Scientist: What kind of surface does this binder cover on its target, a bacterial L-fucose mutarotase?

Colleague: Mostly helical faces with some nearby loop. Greasy and aromatic patches sit beside charged side chains: two arginines that matter a great deal, and a glutamate off to one side. The binder lays two helices across it.

Scientist: Here are the two chains, each numbered from its first residue.

Target, L-fucose mutarotase: MPRLYYALDLRDDPAAIAEYEDWHRPGVVWPEVVASIRAAGIEDMEIFRTGNRLVMMVQVPDGYDAGSRRAADADNPRVQAWEGLMDRYQQRLPWARPGEKWVPMRGIFSLKEALAGSGTTPRSGGADG

Starting binder: MSKKLTKKQRKTLEAFVDLLLEAFRNGTLSEELKEKADKLLDLFEEGASDEEVEEAFAELMEQDEKDEAAANQ

Folding the sequences together gives this model.
């Protein structure tokens, strides 16, 4: 089950950061947003914070297509409303492509690959995000 | 397949988001406000007309004013 990693910043404002975390607590995050994640075939998702930097891990089945998820979300007004709400807290990374919020992270080291011997290829989170 | 939001509806969505953020921040998200918010979101999903969306948003704003007034008592 491949894992994909993404980065995004929050506005560097402690009150805004606390509110953002509150929105993601169980019972607060919208059930329709959770349902959209499950409908995309995502098996697990976790978000981590350090300072104003976020890292999101998404565990997906083989053959997962992030582009299909983005297209479905664009046609879902409840997801659009949620994303608009989150946008009030979020700060785009300088290298984000037009229309990109969560930026895919490139894997640069894998202990497992290093231990497996020669010819290792870096692990990639390079799905179109 | 749902229709894209019109330009006017996108402005309403932005105002709706600001209203929800403020109510969340202030602790004034009443059950009545949540019900009206859900109605508005349903109209977006159904591809309702601008007039229907505006009417539902007006009801949401009226409820928000009631909730704010009650919180200030």
């Amino acid at each position: 089950m491949p894992r994909l990693y993404y980065a995004l910043d929050l506005r560097d404002d402690p009150a805004a950061i606390a509110e953002y975390e509150d929105w993601h607590r169980p019972g607060v995050v919208w059930p329709e947003v959770v349902a959209s994640i499950r409908a995309a075939g995502i098996e697990d998702m976790e978000i981590f914070r350090t300072g104003n930097r976020l890292v999101m891990m998404v565990q997906v089945p083989d053959g997962y297509d992030a582009g299909s998820r983005r297209a479905a979300d664009a046609d879902n007004p409840r997801v659009q409303a949620w994303e608009g709400l989150m946008d009030r807290y979020q700060q785009r990374l300088p290298w984000a492509r037009p229309g990109e919020k969560w930026v895919p992270m490139r894997g640069i080291f894998s202990l497992k690959e290093a231990l497996a011997g020669s010819g290792t290829t870096p692990r990639s989170g390079g799905a179109d995000g | 397949m749902s229709k894209k939001l019109t330009k006017k509806q996108r402005k309403t969505l932005e105002a709706f988001v600001d209203l929800l953020l403020e109510a969340f921040r202030n602790g004034t998200l009443s059950e009545e406000l949540k019900e009206k918010a859900d109605k508005l979101l349903d109209l977006f999903e159904e591809g309702a007309s601008d007039e229907e969306v505006e009417e539902a948003f007006a009801e949401l704003m009226e409820q928000d004013e009631k909730d704010e007034a009650a919180a200030n008592q």

Colleague: Bear in mind that the structures, and every gain, loss or lack of effect we discuss, are computed estimates, not measurements. In the starting model, the binder's helix 1 places Leu13, Phe16, Val17, Leu20, Leu21 and Phe24 against the target, with Glu14 and Asp18 pairing with target Arg88 and Arg25 with target Glu19. Helix 2 brings Asp38, Asp42 and Glu45 to target Arg78, and Phe44 to target Pro77.

Scientist: The first step is Glu45Asp, on helix 2. What is at stake?

Colleague: Glu45 rests on the target's Pro77 and Arg78 and forms a salt bridge with Arg78. The change is computed to be unfavorable, so the starting binder remains the working design. Asp45 keeps the salt bridge but loses Pro77, probably because its side chain is shorter. A new hydrogen bond from binder Arg10 to target Gln80 doesn't make up for it.

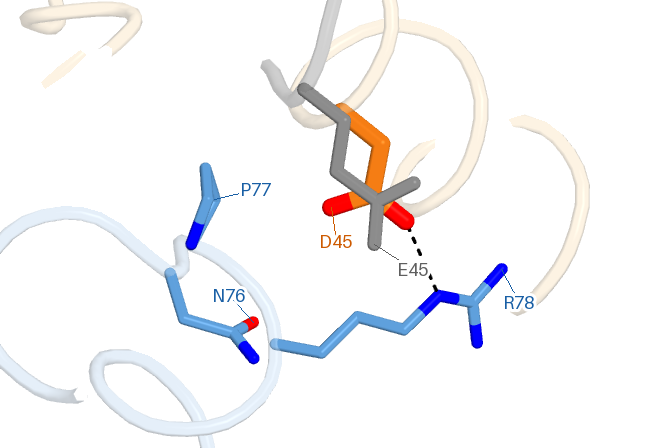
Glu45Asp near target residues Asn76, Pro77 and Arg78, with the old side chain in gray, the new one in orange and the target's residues in blue. The close-ups each come from a single predicted structure, whose polar contacts are dashed; the description keeps to bonds found in a majority of the models.

Scientist: And Glu45Gly, at the same position?

Colleague: That puts the same Pro77 packing and Arg78 salt bridge at risk. Predicted binding is reduced, and the working design stays as it was. Gly45 only grazes Pro77 and no longer reaches Arg78. The likely reason is simple: glycine has neither the charge nor the bulk for either contact.

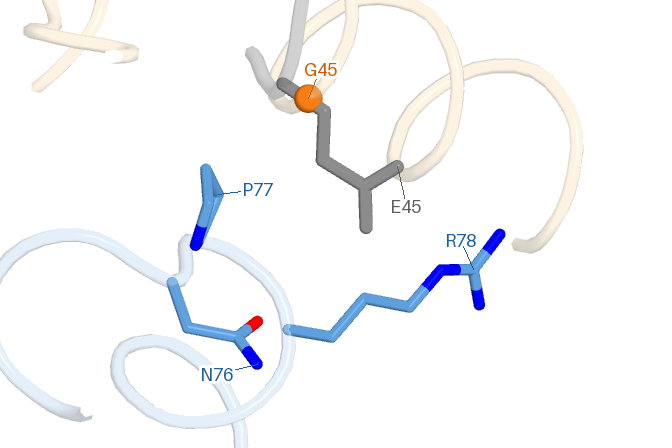
Glu45Gly near target residues Asn76, Pro77 and Arg78.

Scientist: Next is a combined step, Leu21His + Asp38Glu + Leu41Phe. What did those residues do?

Colleague: Leu21 packs against the target's Leu85, Arg88 and Tyr89. Asp38 holds Arg78 through a salt bridge and a backbone hydrogen bond, and Leu41 leans on Arg78 too. Predicted binding is unchanged, and the trio is not carried forward. His21 keeps its neighbors, and Phe41 spreads onto Trp30, Pro77, Arg78 and Ala81. Glu38 still pairs with Arg78 but now sits near the target's Glu32, a like charge, and binder Glu14 loses its salt bridge with Arg88. Perhaps gains and losses cancel, though the step can't show which change does what.

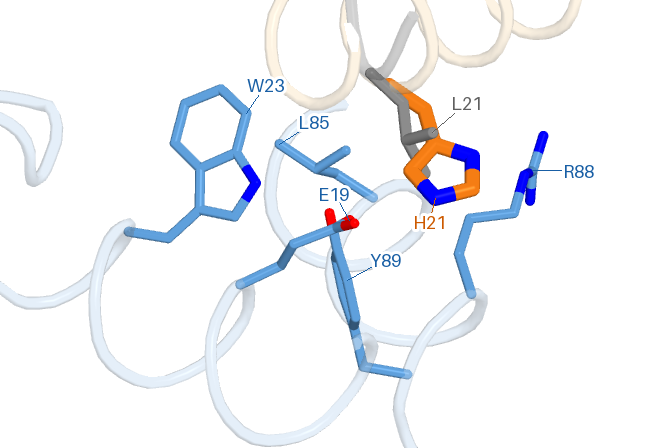
Leu21His near target residues Glu19, Trp23, Leu85, Arg88 and Tyr89.

Scientist: Then Val17Ala + Leu21Gly + Phe24Leu, all on helix 1.

Colleague: All three are packing residues. Val17 touches the target's Ala81, Gly84, Leu85 and Arg88; Leu21 touches Leu85, Arg88 and Tyr89; Phe24 sits among Asp22, Trp23 and Val28. Together the changes are computed to be strongly unfavorable, and the working design is kept. The model gives no placement reliable enough to read new contacts from. Every replacement is smaller, so lost packing is a fair suspicion, but the blame can't be divided.

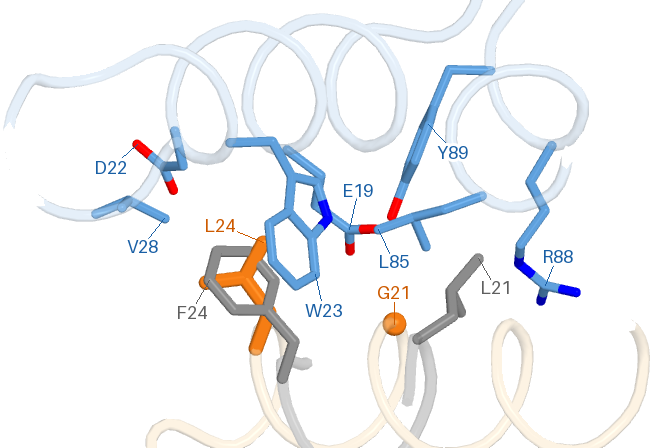
Phe24Leu and Leu21Gly near target residues Glu19, Asp22, Trp23, Val28, Leu85, Arg88 and Tyr89.

Scientist: What about Arg25Tyr, at the edge near the target's glutamate?

Colleague: Arg25 packs on Glu19 and forms a salt bridge with it. Predicted binding is strongly reduced, so Arg25 stays. The new side chain has no dependable position in the model. Tyrosine carries no positive charge to answer Glu19, which probably accounts for at least part of the loss.

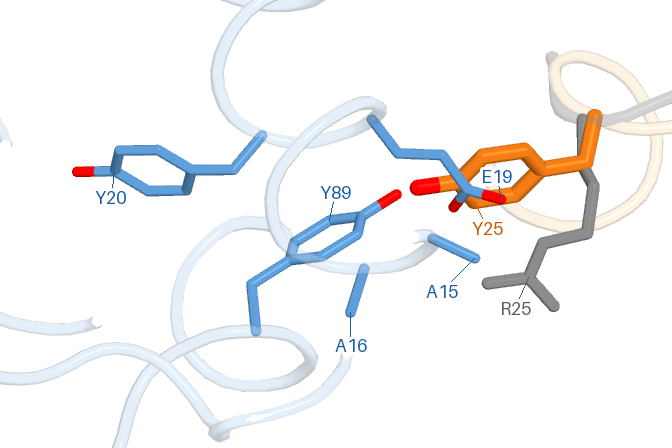
Arg25Tyr laid onto the earlier design's pose, near target residues Ala15, Ala16, Glu19, Tyr20 and Tyr89.

Scientist: Now Phe44Leu, on helix 2.

Colleague: Phe44 packs against the target's Pro77. With leucine there, predicted binding is unchanged, and the working design keeps phenylalanine. Leu44 still covers Pro77, and binder Lys4 picks up a salt bridge with target Asp75. Seemingly, a greasy side chain suffices here without being aromatic.

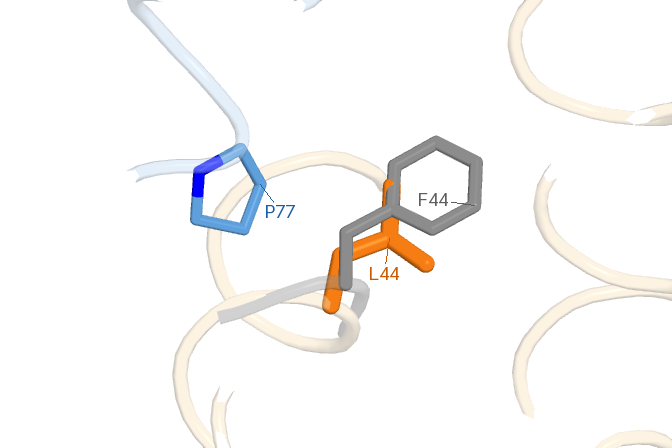
Phe44Leu near target residue Pro77.

Scientist: Asp18Asn looks like a tiny change. What does Asp18 do?

Colleague: It forms a salt bridge with the target's Arg88. Despite the near-identical size, the change is computed to be strongly unfavorable, and Asp18 remains. Asn18 keeps a hydrogen bond to Arg88, but without a negative charge. Nearby, Glu14 loses its salt bridge with Arg88 and Val17 its packing there, while Phe24 leaves Val28. The lost charge is the likeliest root of the trouble.

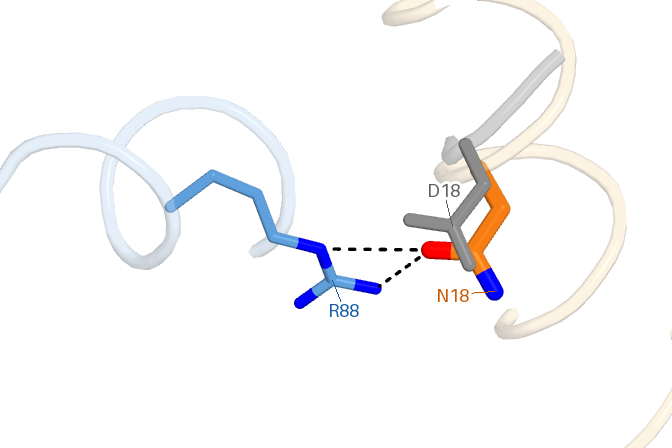
Asp18Asn near target residue Arg88.

Scientist: The next step is Asp38Tyr + Leu41Gln + Asp42Lys.

Colleague: All three start out at the target's Arg78: Asp38 and Asp42 through salt bridges, Asp38 also through its backbone, and Leu41 through packing. Predicted binding is strongly reduced, and none of the changes is kept. The modelled interface is too uncertain to describe. Two negative charges facing an arginine are gone, and one has become positive, so repulsion is a plausible cause, though the share of each change stays unknown.

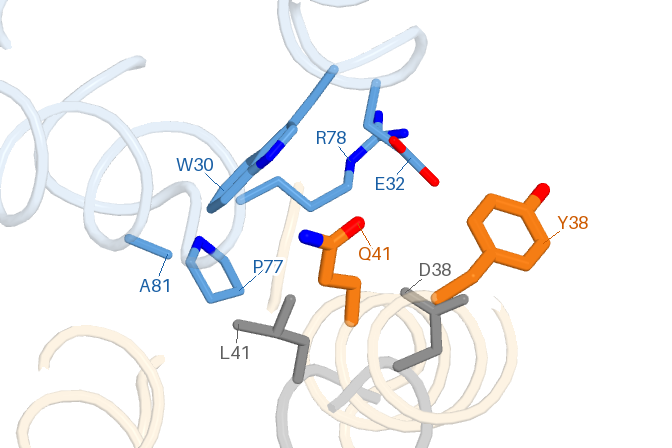
Leu41Gln and Asp38Tyr near target residues Trp30, Glu32, Pro77, Arg78 and Ala81.

Scientist: Back to position 25, with Arg25Trp.

Colleague: The starting contact is again the packing and salt bridge with target Glu19. Tryptophan is computed to be strongly unfavorable as well, and the working design still carries Arg25. Again, no trustworthy position emerges for the new side chain. Like tyrosine, tryptophan is large and aromatic but cannot supply the positive charge, which fits both results.

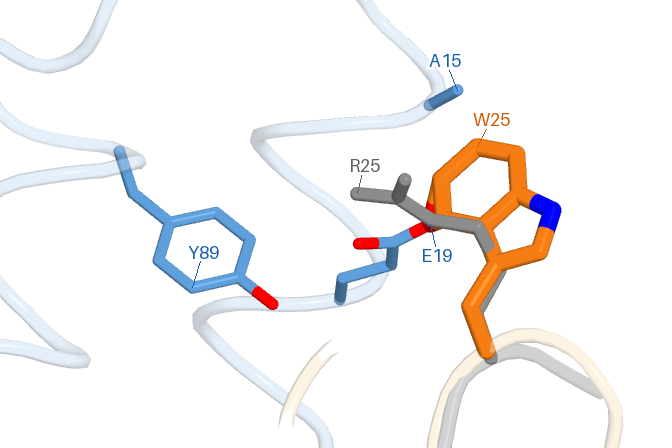
Arg25Trp near target residues Ala15, Glu19 and Tyr89.

Scientist: And Phe44Tyr, which adds just a hydroxyl to the ring over Pro77?

Colleague: Predicted binding is strongly reduced, so Phe44 stays. Yet Tyr44 still packs on the target's Pro77. The modelled losses lie elsewhere: Glu14 gives up its salt bridge with Arg88, and Phe24 its contact with Val28. The added polar group may be unwelcome where leucine was tolerated, but the contacts don't really explain so large a drop.

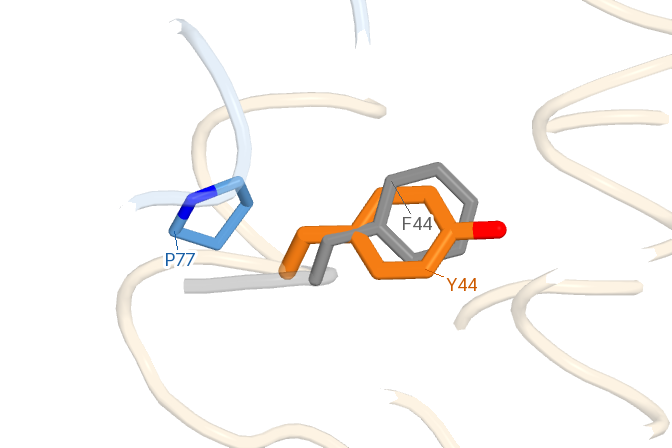
Phe44Tyr near target residue Pro77.

Scientist: Now Phe16Trp + Phe24Thr + Asp38Phe.

Colleague: Phe16 packs on the target's Ala81, Phe24 on Asp22, Trp23 and Val28, and Asp38 holds Arg78. The combination is computed to be strongly unfavorable and is dropped. Trp16 adds Trp30 to its contacts, but Thr24 retains only Trp23, and Phe38 turns to Trp30 with no hold on Arg78. Losing both a salt bridge and aromatic packing could well outweigh the gain, though nothing here separates the changes.

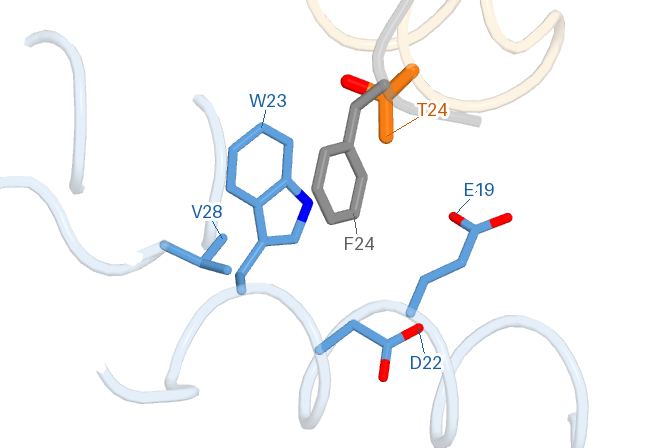
Phe24Thr near target residues Glu19, Asp22, Trp23 and Val28.

Scientist: Leu13Ile, early in helix 1?

Colleague: Leu13 packs on the target's Gln80 and Ala81. Predicted binding is reduced, and leucine stays. Ile13 touches Ala81 but not Gln80. The two side chains are equally greasy and differ in shape, so the branching of isoleucine probably suits this spot less well.

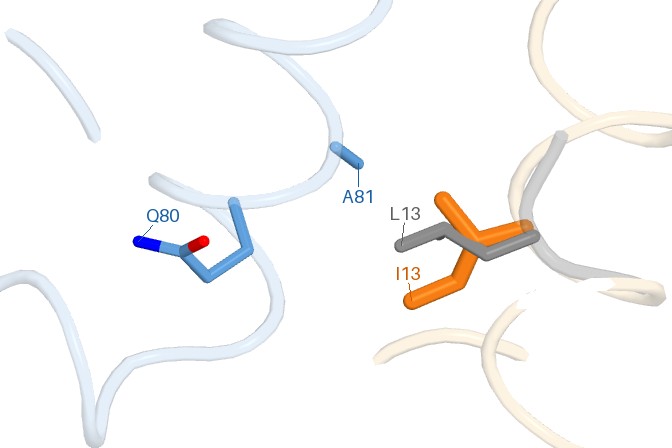
Leu13Ile near target residues Gln80 and Ala81.

Scientist: At the same position, Leu13Phe?

Colleague: Here the change is computed to be favorable, and Phe13 enters the working design. It packs on the same Gln80 and Ala81, while binder Met1 now reaches Pro77 and forms a backbone-to-backbone hydrogen bond with Ala74. Leu41 gains Pro77. In exchange, Val17 leaves Ala81, Phe44 leaves Pro77 and Glu45 leaves Arg78. The larger aromatic ring may simply fill this area better.

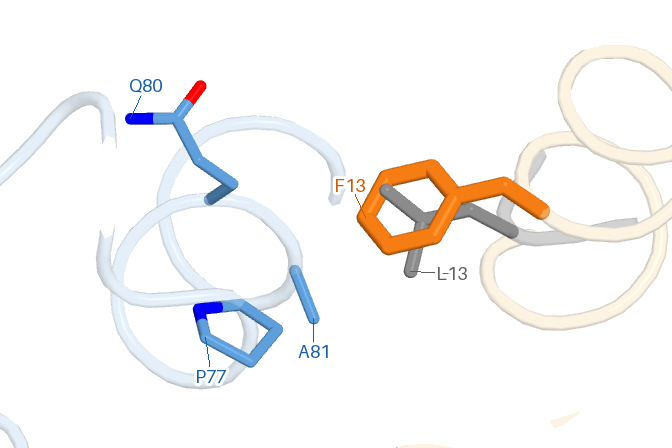
Leu13Phe near target residues Pro77, Gln80 and Ala81.

Scientist: With Phe13 in place, what about Asp18Tyr?

Colleague: Asp18 still forms its salt bridge with target Arg88. Predicted binding is strongly reduced, and Asp18 is retained. The model can't place the tyrosine with any certainty. As with asparagine, the negative charge facing Arg88 is missing, and this time a bulky ring takes its place.

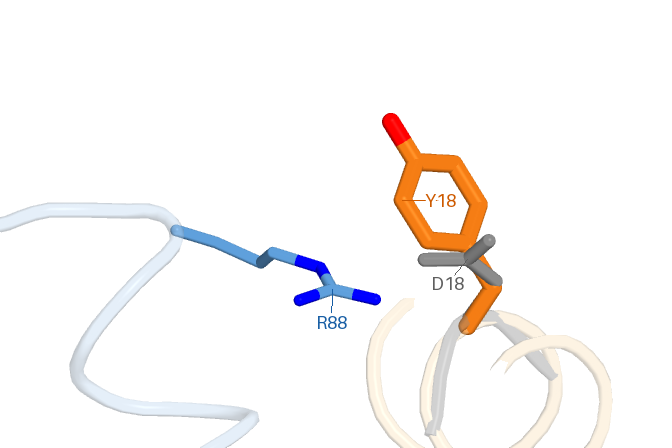
Asp18Tyr laid onto the earlier design's pose, near target residue Arg88.

Scientist: Glu45Asp returns, now alongside Phe13. Is the setting different?

Colleague: Yes, because Glu45 now touches only Pro77 and has already let go of Arg78. This time predicted binding is unchanged, and the working design keeps glutamate. Asp45 packs on Pro77 just as Glu45 does. That contact was lost when the same change was made beside Leu13, which may be why the results differ.

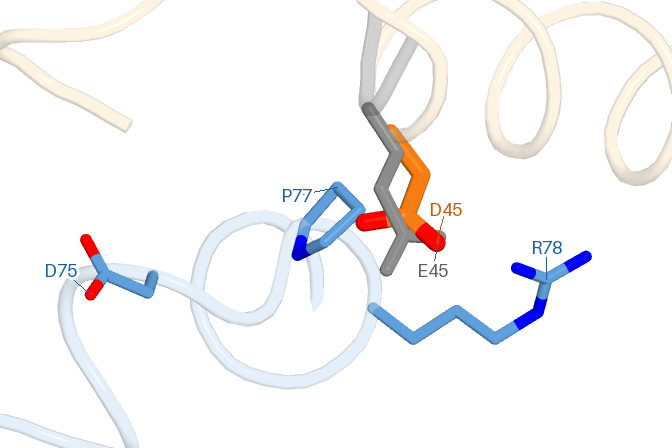
Glu45Asp near target residues Asp75, Pro77 and Arg78.

Scientist: Val17Ile comes next.

Colleague: Val17 packs on the target's Gly84, Leu85 and Arg88. Predicted binding is improved, and Ile17 joins Phe13 in the working design. Ile17 keeps those contacts and regains Ala81, while Met1 also touches Asp75. The slightly longer greasy side chain probably covers this patch more fully.

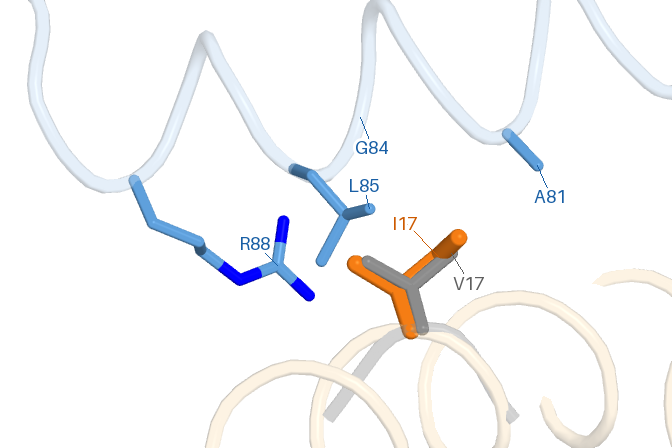
Val17Ile near target residues Ala81, Gly84, Leu85 and Arg88.

Scientist: Then a mixed step, Ser2Lys + Lys34Arg + Glu45Asp.

Colleague: Ser2 lightly touches the target's Ala74 and Gln80, Lys34 has no lasting contact, and Glu45 packs on Pro77. Together they are computed to be favorable, and all three are carried forward. Lys2 lies near Asp75, an opposite charge, though the contact is slight. Arg34 still touches nothing steadily, Asp45 stays on Pro77, and Leu41 gains Ala81 as Met1 leaves Asp75. Glu45Asp alone was neutral just before Ile17 came in, so the gain may come from the other changes or the combination; the contacts don't settle it.

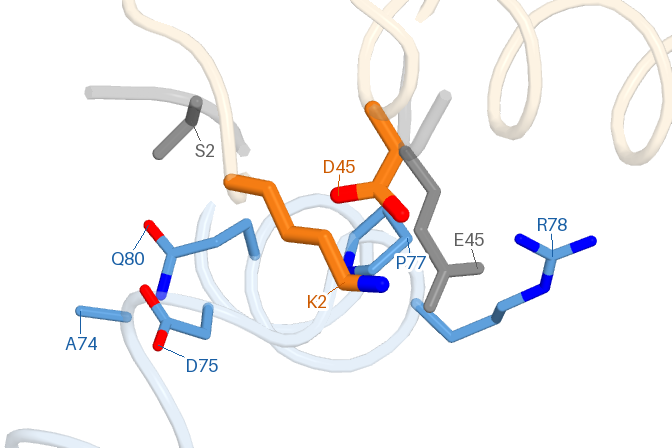
Glu45Asp and Ser2Lys near target residues Ala74, Asp75, Pro77, Arg78 and Gln80.

Scientist: And Lys2Glu + Ile17Met + Asp38Gly?

Colleague: Lys2 grazes Asp75, Ile17 packs on Ala81, Gly84, Leu85 and Arg88, and Asp38 grips Arg78 by salt bridge and backbone. Predicted binding is strongly reduced, and the working design is left alone. Glu2 has no steady contact, Met17 loses Arg88, and Gly38 keeps only the backbone hydrogen bond. Met1 and Glu14 also lose their backbone hydrogen bonds to the target. The missing charge at 38 is a reasonable suspect, but not an isolated one.

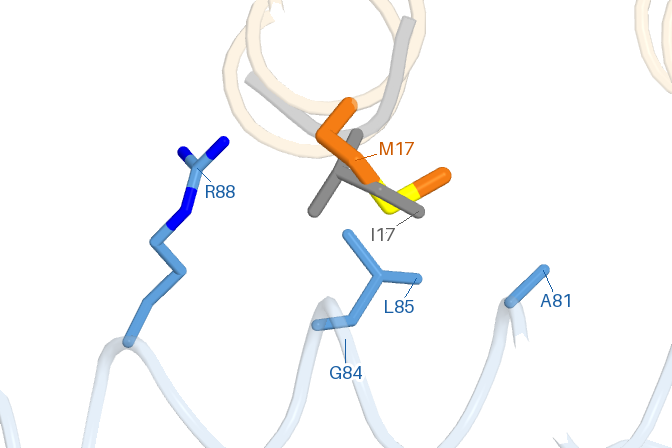
Ile17Met near target residues Ala81, Gly84, Leu85 and Arg88.

Scientist: So which design stands at the end?

Colleague: The one with Ser2Lys, Leu13Phe, Val17Ile, Lys34Arg and Glu45Asp. Its predicted binding is greatly improved over the starting binder.

Final binder: MKKKLTKKQRKTFEAFIDLLLEAFRNGTLSEELREKADKLLDLFDEGASDEEVEEAFAELMEQDEKDEAAANQ

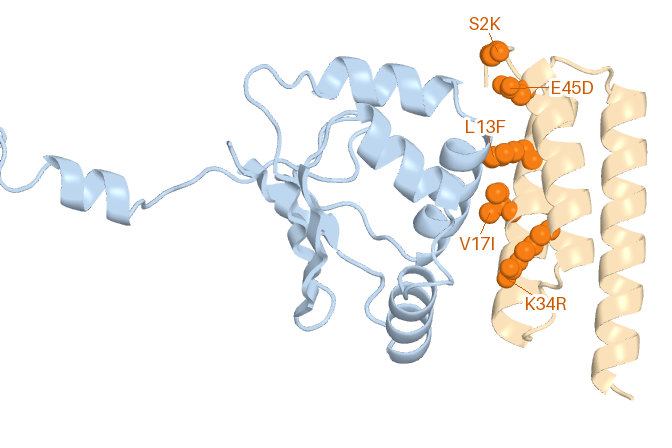
The whole final complex, with the target in pale blue, the binder in pale orange and the side chains that differ from the start as orange spheres.

Scientist: What does this target want from a binder?

Colleague: The predictions favor charges that answer its own. Facing Arg88, keep Asp18: neither asparagine nor tyrosine replaces it. Glu14 pairs with Arg88 too, but was never varied. Facing Glu19, keep Arg25 rather than a large aromatic. Facing Arg78, acidic residues at 38 and 42 look wise. Glutamate at 38 was tolerated within a neutral combination, while the uncharged replacements there, and lysine at 42, appeared only in combinations that did badly.

Scientist: And the greasy positions?

Colleague: Position 13 favors phenylalanine over leucine, and leucine over isoleucine. Position 17 favors isoleucine over valine; alanine and methionine appeared only in failing combinations. Position 44 accepts phenylalanine or leucine but not tyrosine. At 21 and 24, the safe course is to keep leucine and phenylalanine, although histidine at 21 was tolerated in company. Leu20 and Leu41 also pack on the target; leucine at 41 is the safe choice, with phenylalanine tolerated in a combination.

Scientist: Position 45 seems to depend on its surroundings.

Colleague: It does. Beside Leu13, glutamate is preferred to aspartate or glycine; beside Phe13, glutamate and aspartate are predicted to be equivalent. Lysine at 2 and arginine at 34 belong to a favorable combination, but their separate worth is unknown. Above all, avoid removing a charge that faces Arg88 or Glu19, and be wary of trimming the packing on helix 1.